Mutational analysis of a minibinder directed against a DUF4806 domain-containing protein

The target was a DUF4806 domain-containing protein from Aphidius gifuensis, and the sequence used may represent a single domain of it.

Target sequence: MIRIKLNEILLILRDNRNNLDVESHAKFEFQQCQTVRDLQILNESLLDSNDRQKQFDTKIANLGGKSLQKSVAHAMITVMTDNVGAEVTWAGLKKDTVAISKLKIGELIISGIMLNKPQASENNVQEHMKDWIRRSSQRVAAAKKRLENKNNPTNLVRD

The site was largely helical. One part lay along the target's N-terminal helix, which presented Ile2, Lys5, Ile9 and Ile12. The other comprised the helical stretch from Lys54 to Asn62 and the segment from Leu115 to Gln119. The starting design was a helical minibinder of 87 residues.

Starting sequence: MEEEEEELERLYNLIFNIITSGNPLDELDKFAKKLVELFKELSENVKKAILAHLEKGYNYYKRTGDEYTSERFYRVYSALKKAYDEQ

The two are predicted to dock like this:
Amino acid sequence: MIRIKLNEILLILRDNRNNLDVESHAKFEFQQCQTVRDLQILNESLLDSNDRQKQFDTKIANLGGKSLQKSVAHAMITVMTDNVGAEVTWAGLKKDTVAISKLKIGELIISGIMLNKPQASENNVQEHMKDWIRRSSQRVAAAKKRLENKNNPTNLVRD
Amino acid sequence: MEEEEEELERLYNLIFNIITSGNPLDELDKFAKKLVELFKELSENVKKAILAHLEKGYNYYKRTGDEYTSERFYRVYSALKKAYDEQ
């Protein structure tokens, strides 16, 4: 019964994806930040515009995720690369590092996640963000290893 | 419990996407009517969670001055709240 009705609702979603009149988040576009400077520029663009802040939050909330951890991870990688994550800190205790907790972007990621998952506490969202940042160097190292393996005769093939 | 949370997450993600899509208001109202039919079959916990989620979305867009989006949240909320109160 519920599965049948959920399938009907999913068909409505499929139709809306094909409707060019149905793209509110298409009005706010930004490129994934490749450098800390890109992140600071994005942050500055948000500070002066309440409309851009709402559009950013809506984009974050629309990403979704099966769990709080996955929603946070999806939000973080949508905003910045693993390389950028490895260069920032949460609190800025490391000299000359950008602190995510001191940026408008950090605030908006938290609020966007909580728009999608209202049962989540701000503290829980923050802990997942801290964890994503702490593990960024590990993800960078793993990506380098996969690239080195791509030059191997046993390179991974999509087939 | 875990299956219920996954269904809530998927359903609310759909609801949020439709509300924030900017589609014509008559399409939003058609969606709300179909959503009411599904809503009536949901567990009490899921019903309460969806209403709380919609209220939080309404309040956010109202406080930030997005009257267009806040009214769209209110329309969906009102349809579901009416169904909830009539059970």

Its second helix lay against the target's N-terminal helix, while its first and third helices engaged the other part of the site. None of these binders was made or assayed, so all structures and effects on binding are predictions. Each candidate was built from, and compared with, the best design so far, termed the reference.

1. Mutating Asn13 to Gln and Phe16 to Asp, both in the binder's first helix, was predicted to be deleterious. In the reference, Asn13 hydrogen-bonded to target Asn116, and Phe16 rested against target Ala61, Asn62 and Leu115. The candidate could not be placed reliably on the target. Putting a carboxylate on a partly hydrophobic patch was a plausible cause, although the longer amide at position 13 may also have contributed.

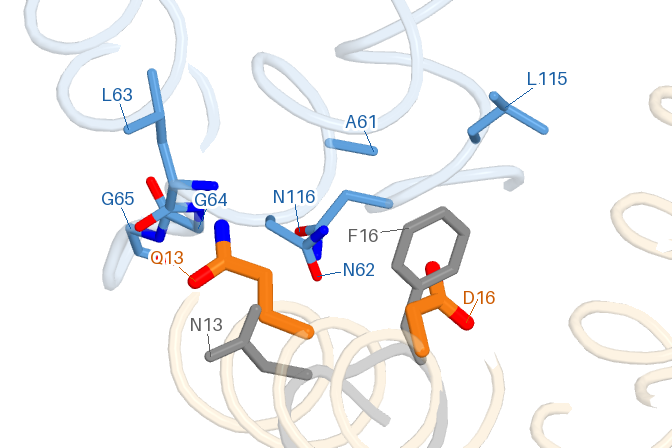
Phe16 to Asp and Asn13 to Gln, laid onto the reference pose near target Ala61, Asn62, Leu115 and Asn116, with old side chains in gray, new ones in orange and target residues in blue. The close-ups each come from a single predicted structure, whose polar contacts are dashed; the description keeps to bonds found in a majority of the models.

2. The candidate combining Glu41 to Leu in the second helix with Thr64 to Glu in the third came out behind in the prediction. Glu41 had lain against target Lys5, while Thr64 had touched target Lys54 and formed a backbone hydrogen bond with it. No dependable binding mode emerged. Removing an acid beside one lysine might have been costly, and adding one beside another did not rescue the pair, but the two effects could not be separated.

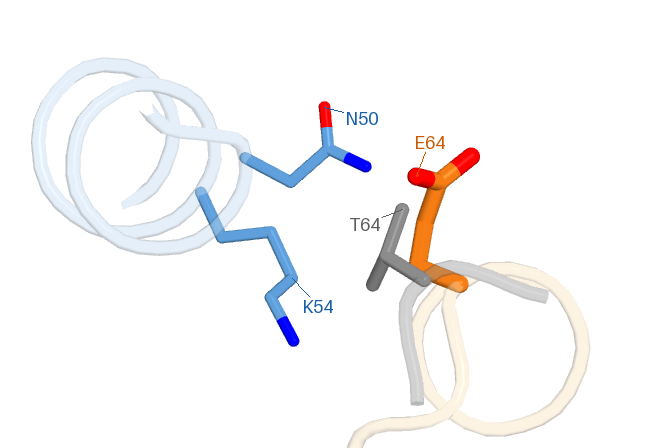
Thr64 to Glu, shown with target Asn50 and Lys54.

3. Asn17 to Leu in the first helix, together with Phe31 to Ile in the second, was expected to hurt binding. Asn17 had only grazed target Asn62, whereas Phe31 had packed against target Ile9. The candidate's position on the target was uncertain. The shorter, branched isoleucine may have covered the hydrophobic surface less well, or leucine may have suited a polar neighbour poorly.

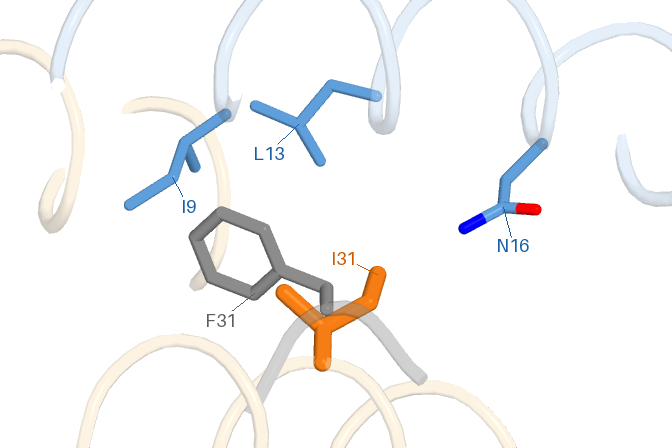
Phe31 to Ile, shown with target Ile9, Leu13 and Asn16.

4. The single mutation of Ala49 to Phe, in the third helix, was predicted to be harmful. The alanine had made only marginal contact with target Gln119, and with phenylalanine no credible complex was obtained. The position may have lacked room for a large ring, though so light a contact did not establish the cause.

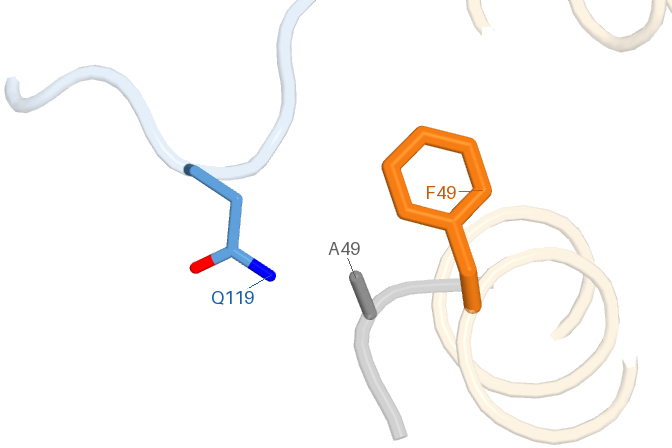
Ala49 to Phe, shown with target Gln119.

5. Changing Tyr12 to Trp and Leu14 to Ile, both in the first helix, was predicted to be neutral. Tyr12 had packed against target Asn116, but the tryptophan merely brushed that residue and Leu115. Position 14 moved from a faint contact with target Ile9 to packing against Leu10 and Leu13. A small loss and a small gain may have cancelled, and the starting design remained the reference.

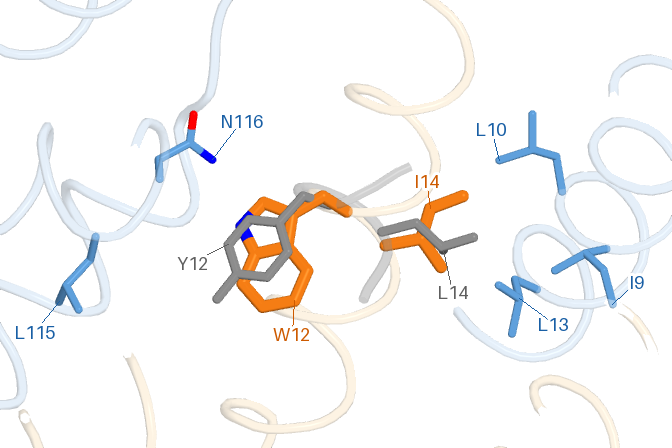
Leu14 to Ile and Tyr12 to Trp, shown with target Ile9, Leu10, Leu13, Leu115 and Asn116.

6. With Leu35 mutated to Met in the second helix and Asp66 to Leu in the loop after the third, the candidate came out behind in the prediction. The original residues had been only loosely in touch with target Ile9 and Lys54, respectively, yet the candidate had no well-defined placement. Losing a negative charge near Lys54 was one possible explanation, although the more flexible methionine could not be excluded.

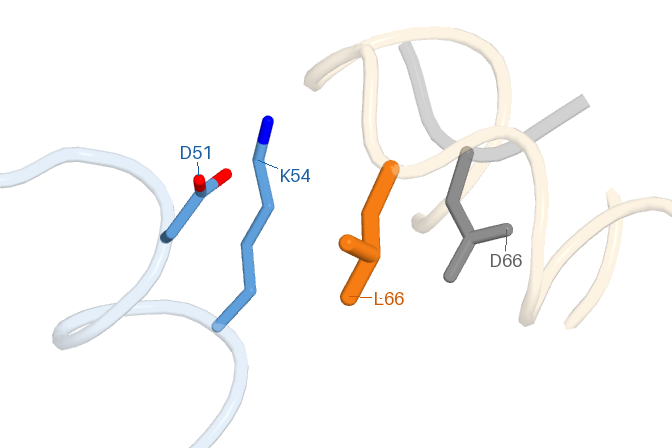
Asp66 to Leu, shown with target Asp51 and Lys54.

7. Asn23 to Gln, in the loop between the first two helices, was predicted to be harmless. The asparagine had scarcely reached target Asp21, and the longer glutamine settled against target Asn16 and Leu20. Elsewhere, binder Glu3 gained a salt bridge to target Arg3, while binder Tyr12 lost its packing on target Asn116. These exchanges brought no net advantage, and the mutation was not kept.

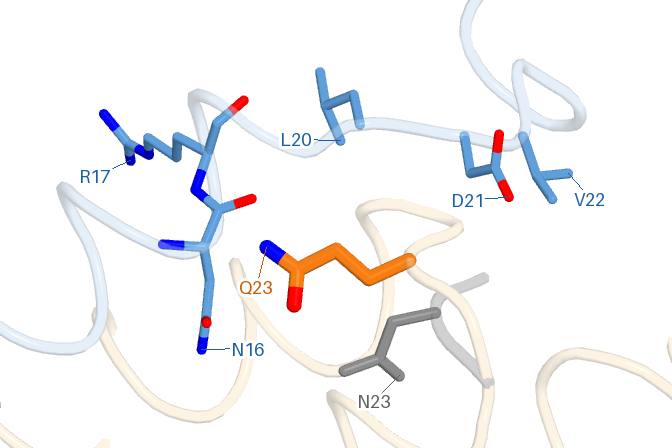
Asn23 to Gln, shown with target Asn16, Leu20 and Asp21.

8. Mutation of Lys56 to Tyr, in the third helix, was predicted to be strongly beneficial. The lysine had packed against target Pro118 alone, whereas the tyrosine covered Met114, Leu115 and Pro118. Binder Tyr60 and Tyr61 also gained contacts with target Ser111 and Leu115, respectively, although binder Tyr12 lost its packing on target Asn116. A broad aromatic ring probably buried this nonpolar patch more effectively than a flexible, charged chain. The candidate became the new reference.

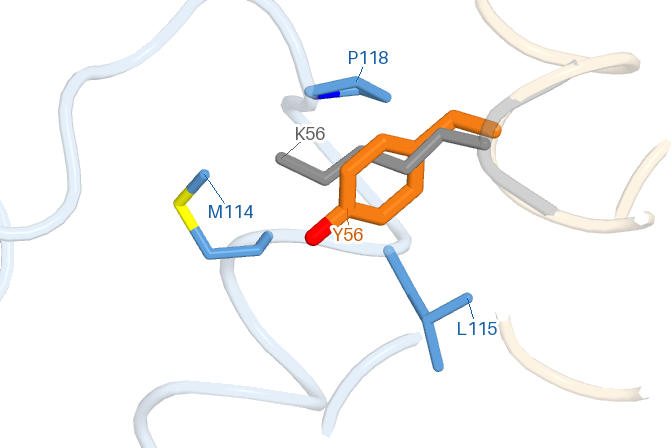
Lys56 to Tyr, shown with target Met114, Leu115 and Pro118.

9. The candidate carrying His53 to Asn and Thr64 to Ala, both in the third helix, came out ahead in the prediction. His53 had packed against target Pro118 and Gln119; the asparagine kept the proline contact and hydrogen-bonded to Gln119. Ala64 still touched target Lys54, without the earlier backbone hydrogen bond. Binder Glu9 gained a salt bridge to target Lys117, and binder Tyr60 lost its contact with target Ser111. The new polar interactions may have accounted for the gain, but neither mutation was examined alone. Both were carried forward with Tyr56 in the new reference.

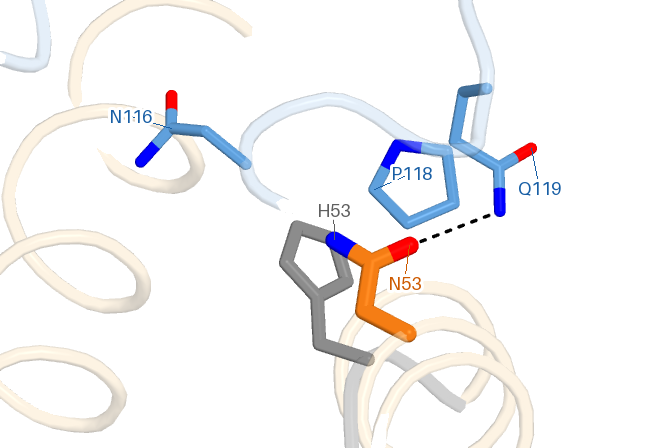
His53 to Asn, shown with target Asn116, Pro118 and Gln119.

10. Glu9 to Gln, in the first helix, was expected neither to help nor to hurt. The salt bridge to target Lys117 gave way to a hydrogen bond, and packing against the lysine persisted. An uncharged amide of similar length apparently served as well as the acid, so the reference was unchanged.

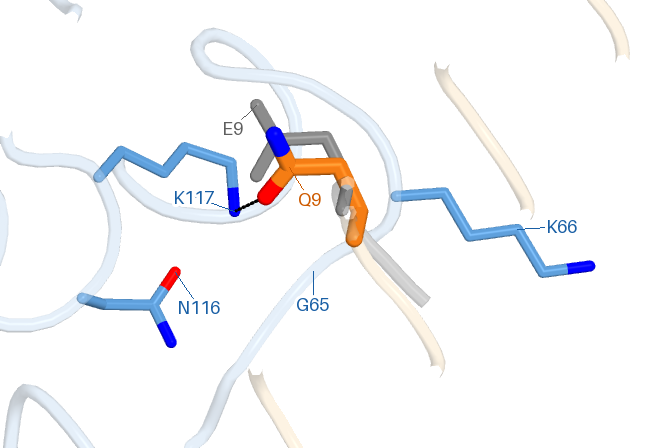
Glu9 to Gln, shown with target Gly65, Lys66, Asn116 and Lys117.

11. Shortening Glu37 to Asp, in the second helix, was predicted to be neutral. Neither residue made a lasting contact with the target, consistent with a position outside the interface that retained its charge. Binder Asn23 gained packing against target Leu20, without evident benefit, and the mutation was not adopted.

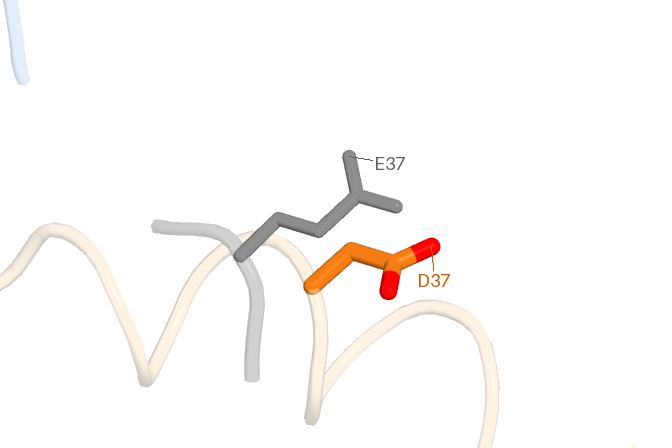
Glu37 to Asp, with no target residue close enough to be drawn.

12. Pairing Glu9 to Gln in the first helix with Glu27 to Lys in the second left the candidate level with the reference in the prediction. Gln9 again hydrogen-bonded to target Lys117 in place of the salt bridge. Glu27 had rested on target Asn16, whereas the lysine lay against target Leu20. Since Gln9 alone had been neutral, the charge reversal at position 27 also appeared to be tolerated. Neither mutation was retained.

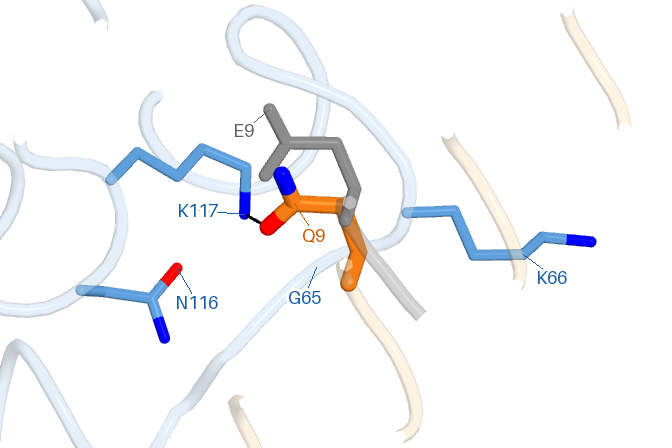
Glu9 to Gln, shown with target Gly65, Lys66, Asn116 and Lys117.

13. Tyr12 to Trp in the first helix, combined with Glu41 to Asp in the second, was predicted to be harmless. Tyr12 by now only skimmed target Leu115 and Asn116, and the tryptophan hydrogen-bonded to the Asn116 backbone. Asp41 kept the salt bridge that Glu41 made with target Lys5 in this reference, but lost the accompanying packing. Binder Glu9 also gained packing and a hydrogen bond at the backbone of target Gly65. The added bonds gave no net gain, and the reference stood.

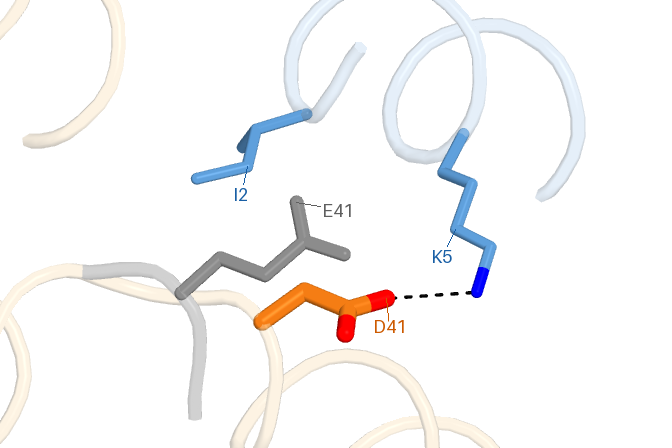
Glu41 to Asp, shown with target Ile2 and Lys5.

14. The prediction placed a candidate with Asn23 to Gln in the first loop and Ala52 to Tyr in the third helix neither ahead nor behind. Position 23 traded glancing contacts with target Asn19 and Asp21 for equally light ones with Leu13 and Asn16. Ala52 had hardly reached target Gln119, while the tyrosine packed against both Pro118 and Gln119. Further aromatic cover may have added little because binder Asn53 and Tyr56 already engaged these residues. Both mutations were set aside.

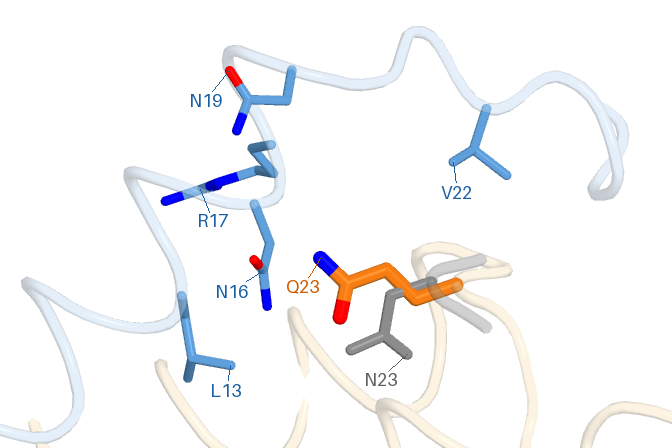
Asn23 to Gln, shown with target Leu13, Asn16 and Asn19.

15. Asp66 to Thr, in the loop after the third helix, was predicted to be severely deleterious. In this reference, Asp66 packed against target Lys54 and formed a salt bridge with it. Threonine kept the packing but offered only a hydrogen bond, and a new contact between binder Leu14 and target Ile9 did not compensate. The negative charge therefore appeared important, in agreement with the earlier loss involving Leu66, although aspartate may also have supported the loop's shape. Asp66 was retained.

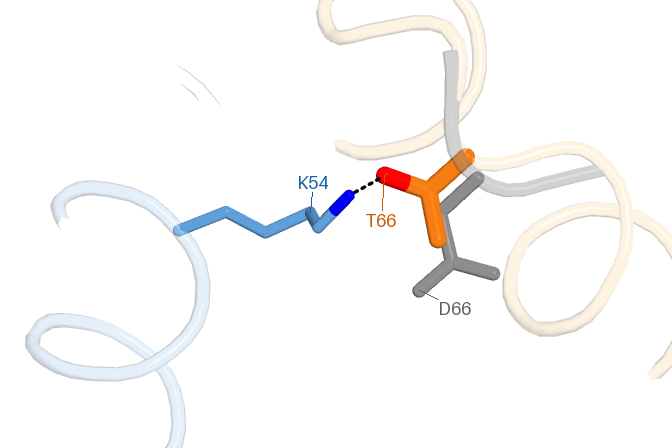
Asp66 to Thr, shown with target Lys54.

16. Mutating Tyr68 to Lys, in the fourth helix, was predicted to be neutral. The tyrosine had made slight contact with target Asp21 and Ser24, and the lysine formed a salt bridge with target Glu23. Such an ion pair at the edge of the interface may have been largely offset by solvation. The reference was kept.

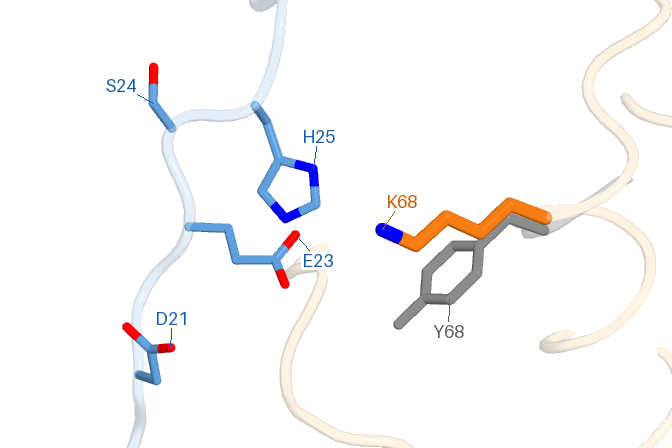
Tyr68 to Lys, shown with target Asp21, Glu23 and Ser24.

The best design overall was candidate 9, which carried His53 to Asn, Lys56 to Tyr and Thr64 to Ala. It came out far ahead of the starting design in the prediction, and its interface was modelled with confidence.

Final sequence: MEEEEEELERLYNLIFNIITSGNPLDELDKFAKKLVELFKELSENVKKAILANLEYGYNYYKRAGDEYTSERFYRVYSALKKAYDEQ

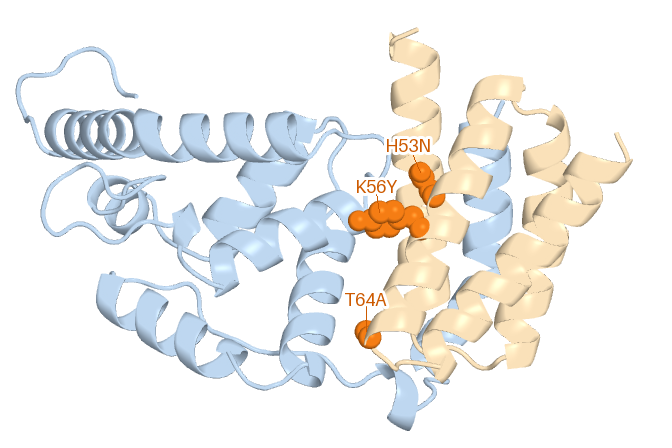
The final complex, with the target in pale blue, the binder in pale orange and the side chains that differ from the start as orange spheres.

Taken together, the predictions most clearly favored an aromatic residue at binder position 56, covering target Met114, Leu115 and Pro118, and an acidic residue at position 66, paired with target Lys54. They also favored, as a pair, a small amide at position 53 bonding to target Gln119 and an alanine at position 64. Binder Tyr60 and Tyr61, which were never varied, packed on target Leu115 and hydrogen-bonded to Asp57 and Thr58, respectively.

The favored design also kept Phe16 against target Ala61, Asn62 and Leu115, with binder Asn13 bonding to target Asn116, and binder Asn17 and Thr20 to target Asn62. Along the target's N-terminal helix, it offered hydrophobic side chains, including Leu14, Ile18, Phe31, Leu38 and Leu42, and an acid at position 41 facing target Lys5. Binder positions 9, 12, 14, 23, 27, 37, 52 and 68 tolerated the substitutions tried, and extra contacts there brought no predicted gain.

The predictions argued against removing the charge at position 66 or placing a bulky ring at position 49. They also discouraged an acid at position 16, a smaller side chain at position 31 and loss of the acid at position 41, although each of these was seen only alongside a second mutation.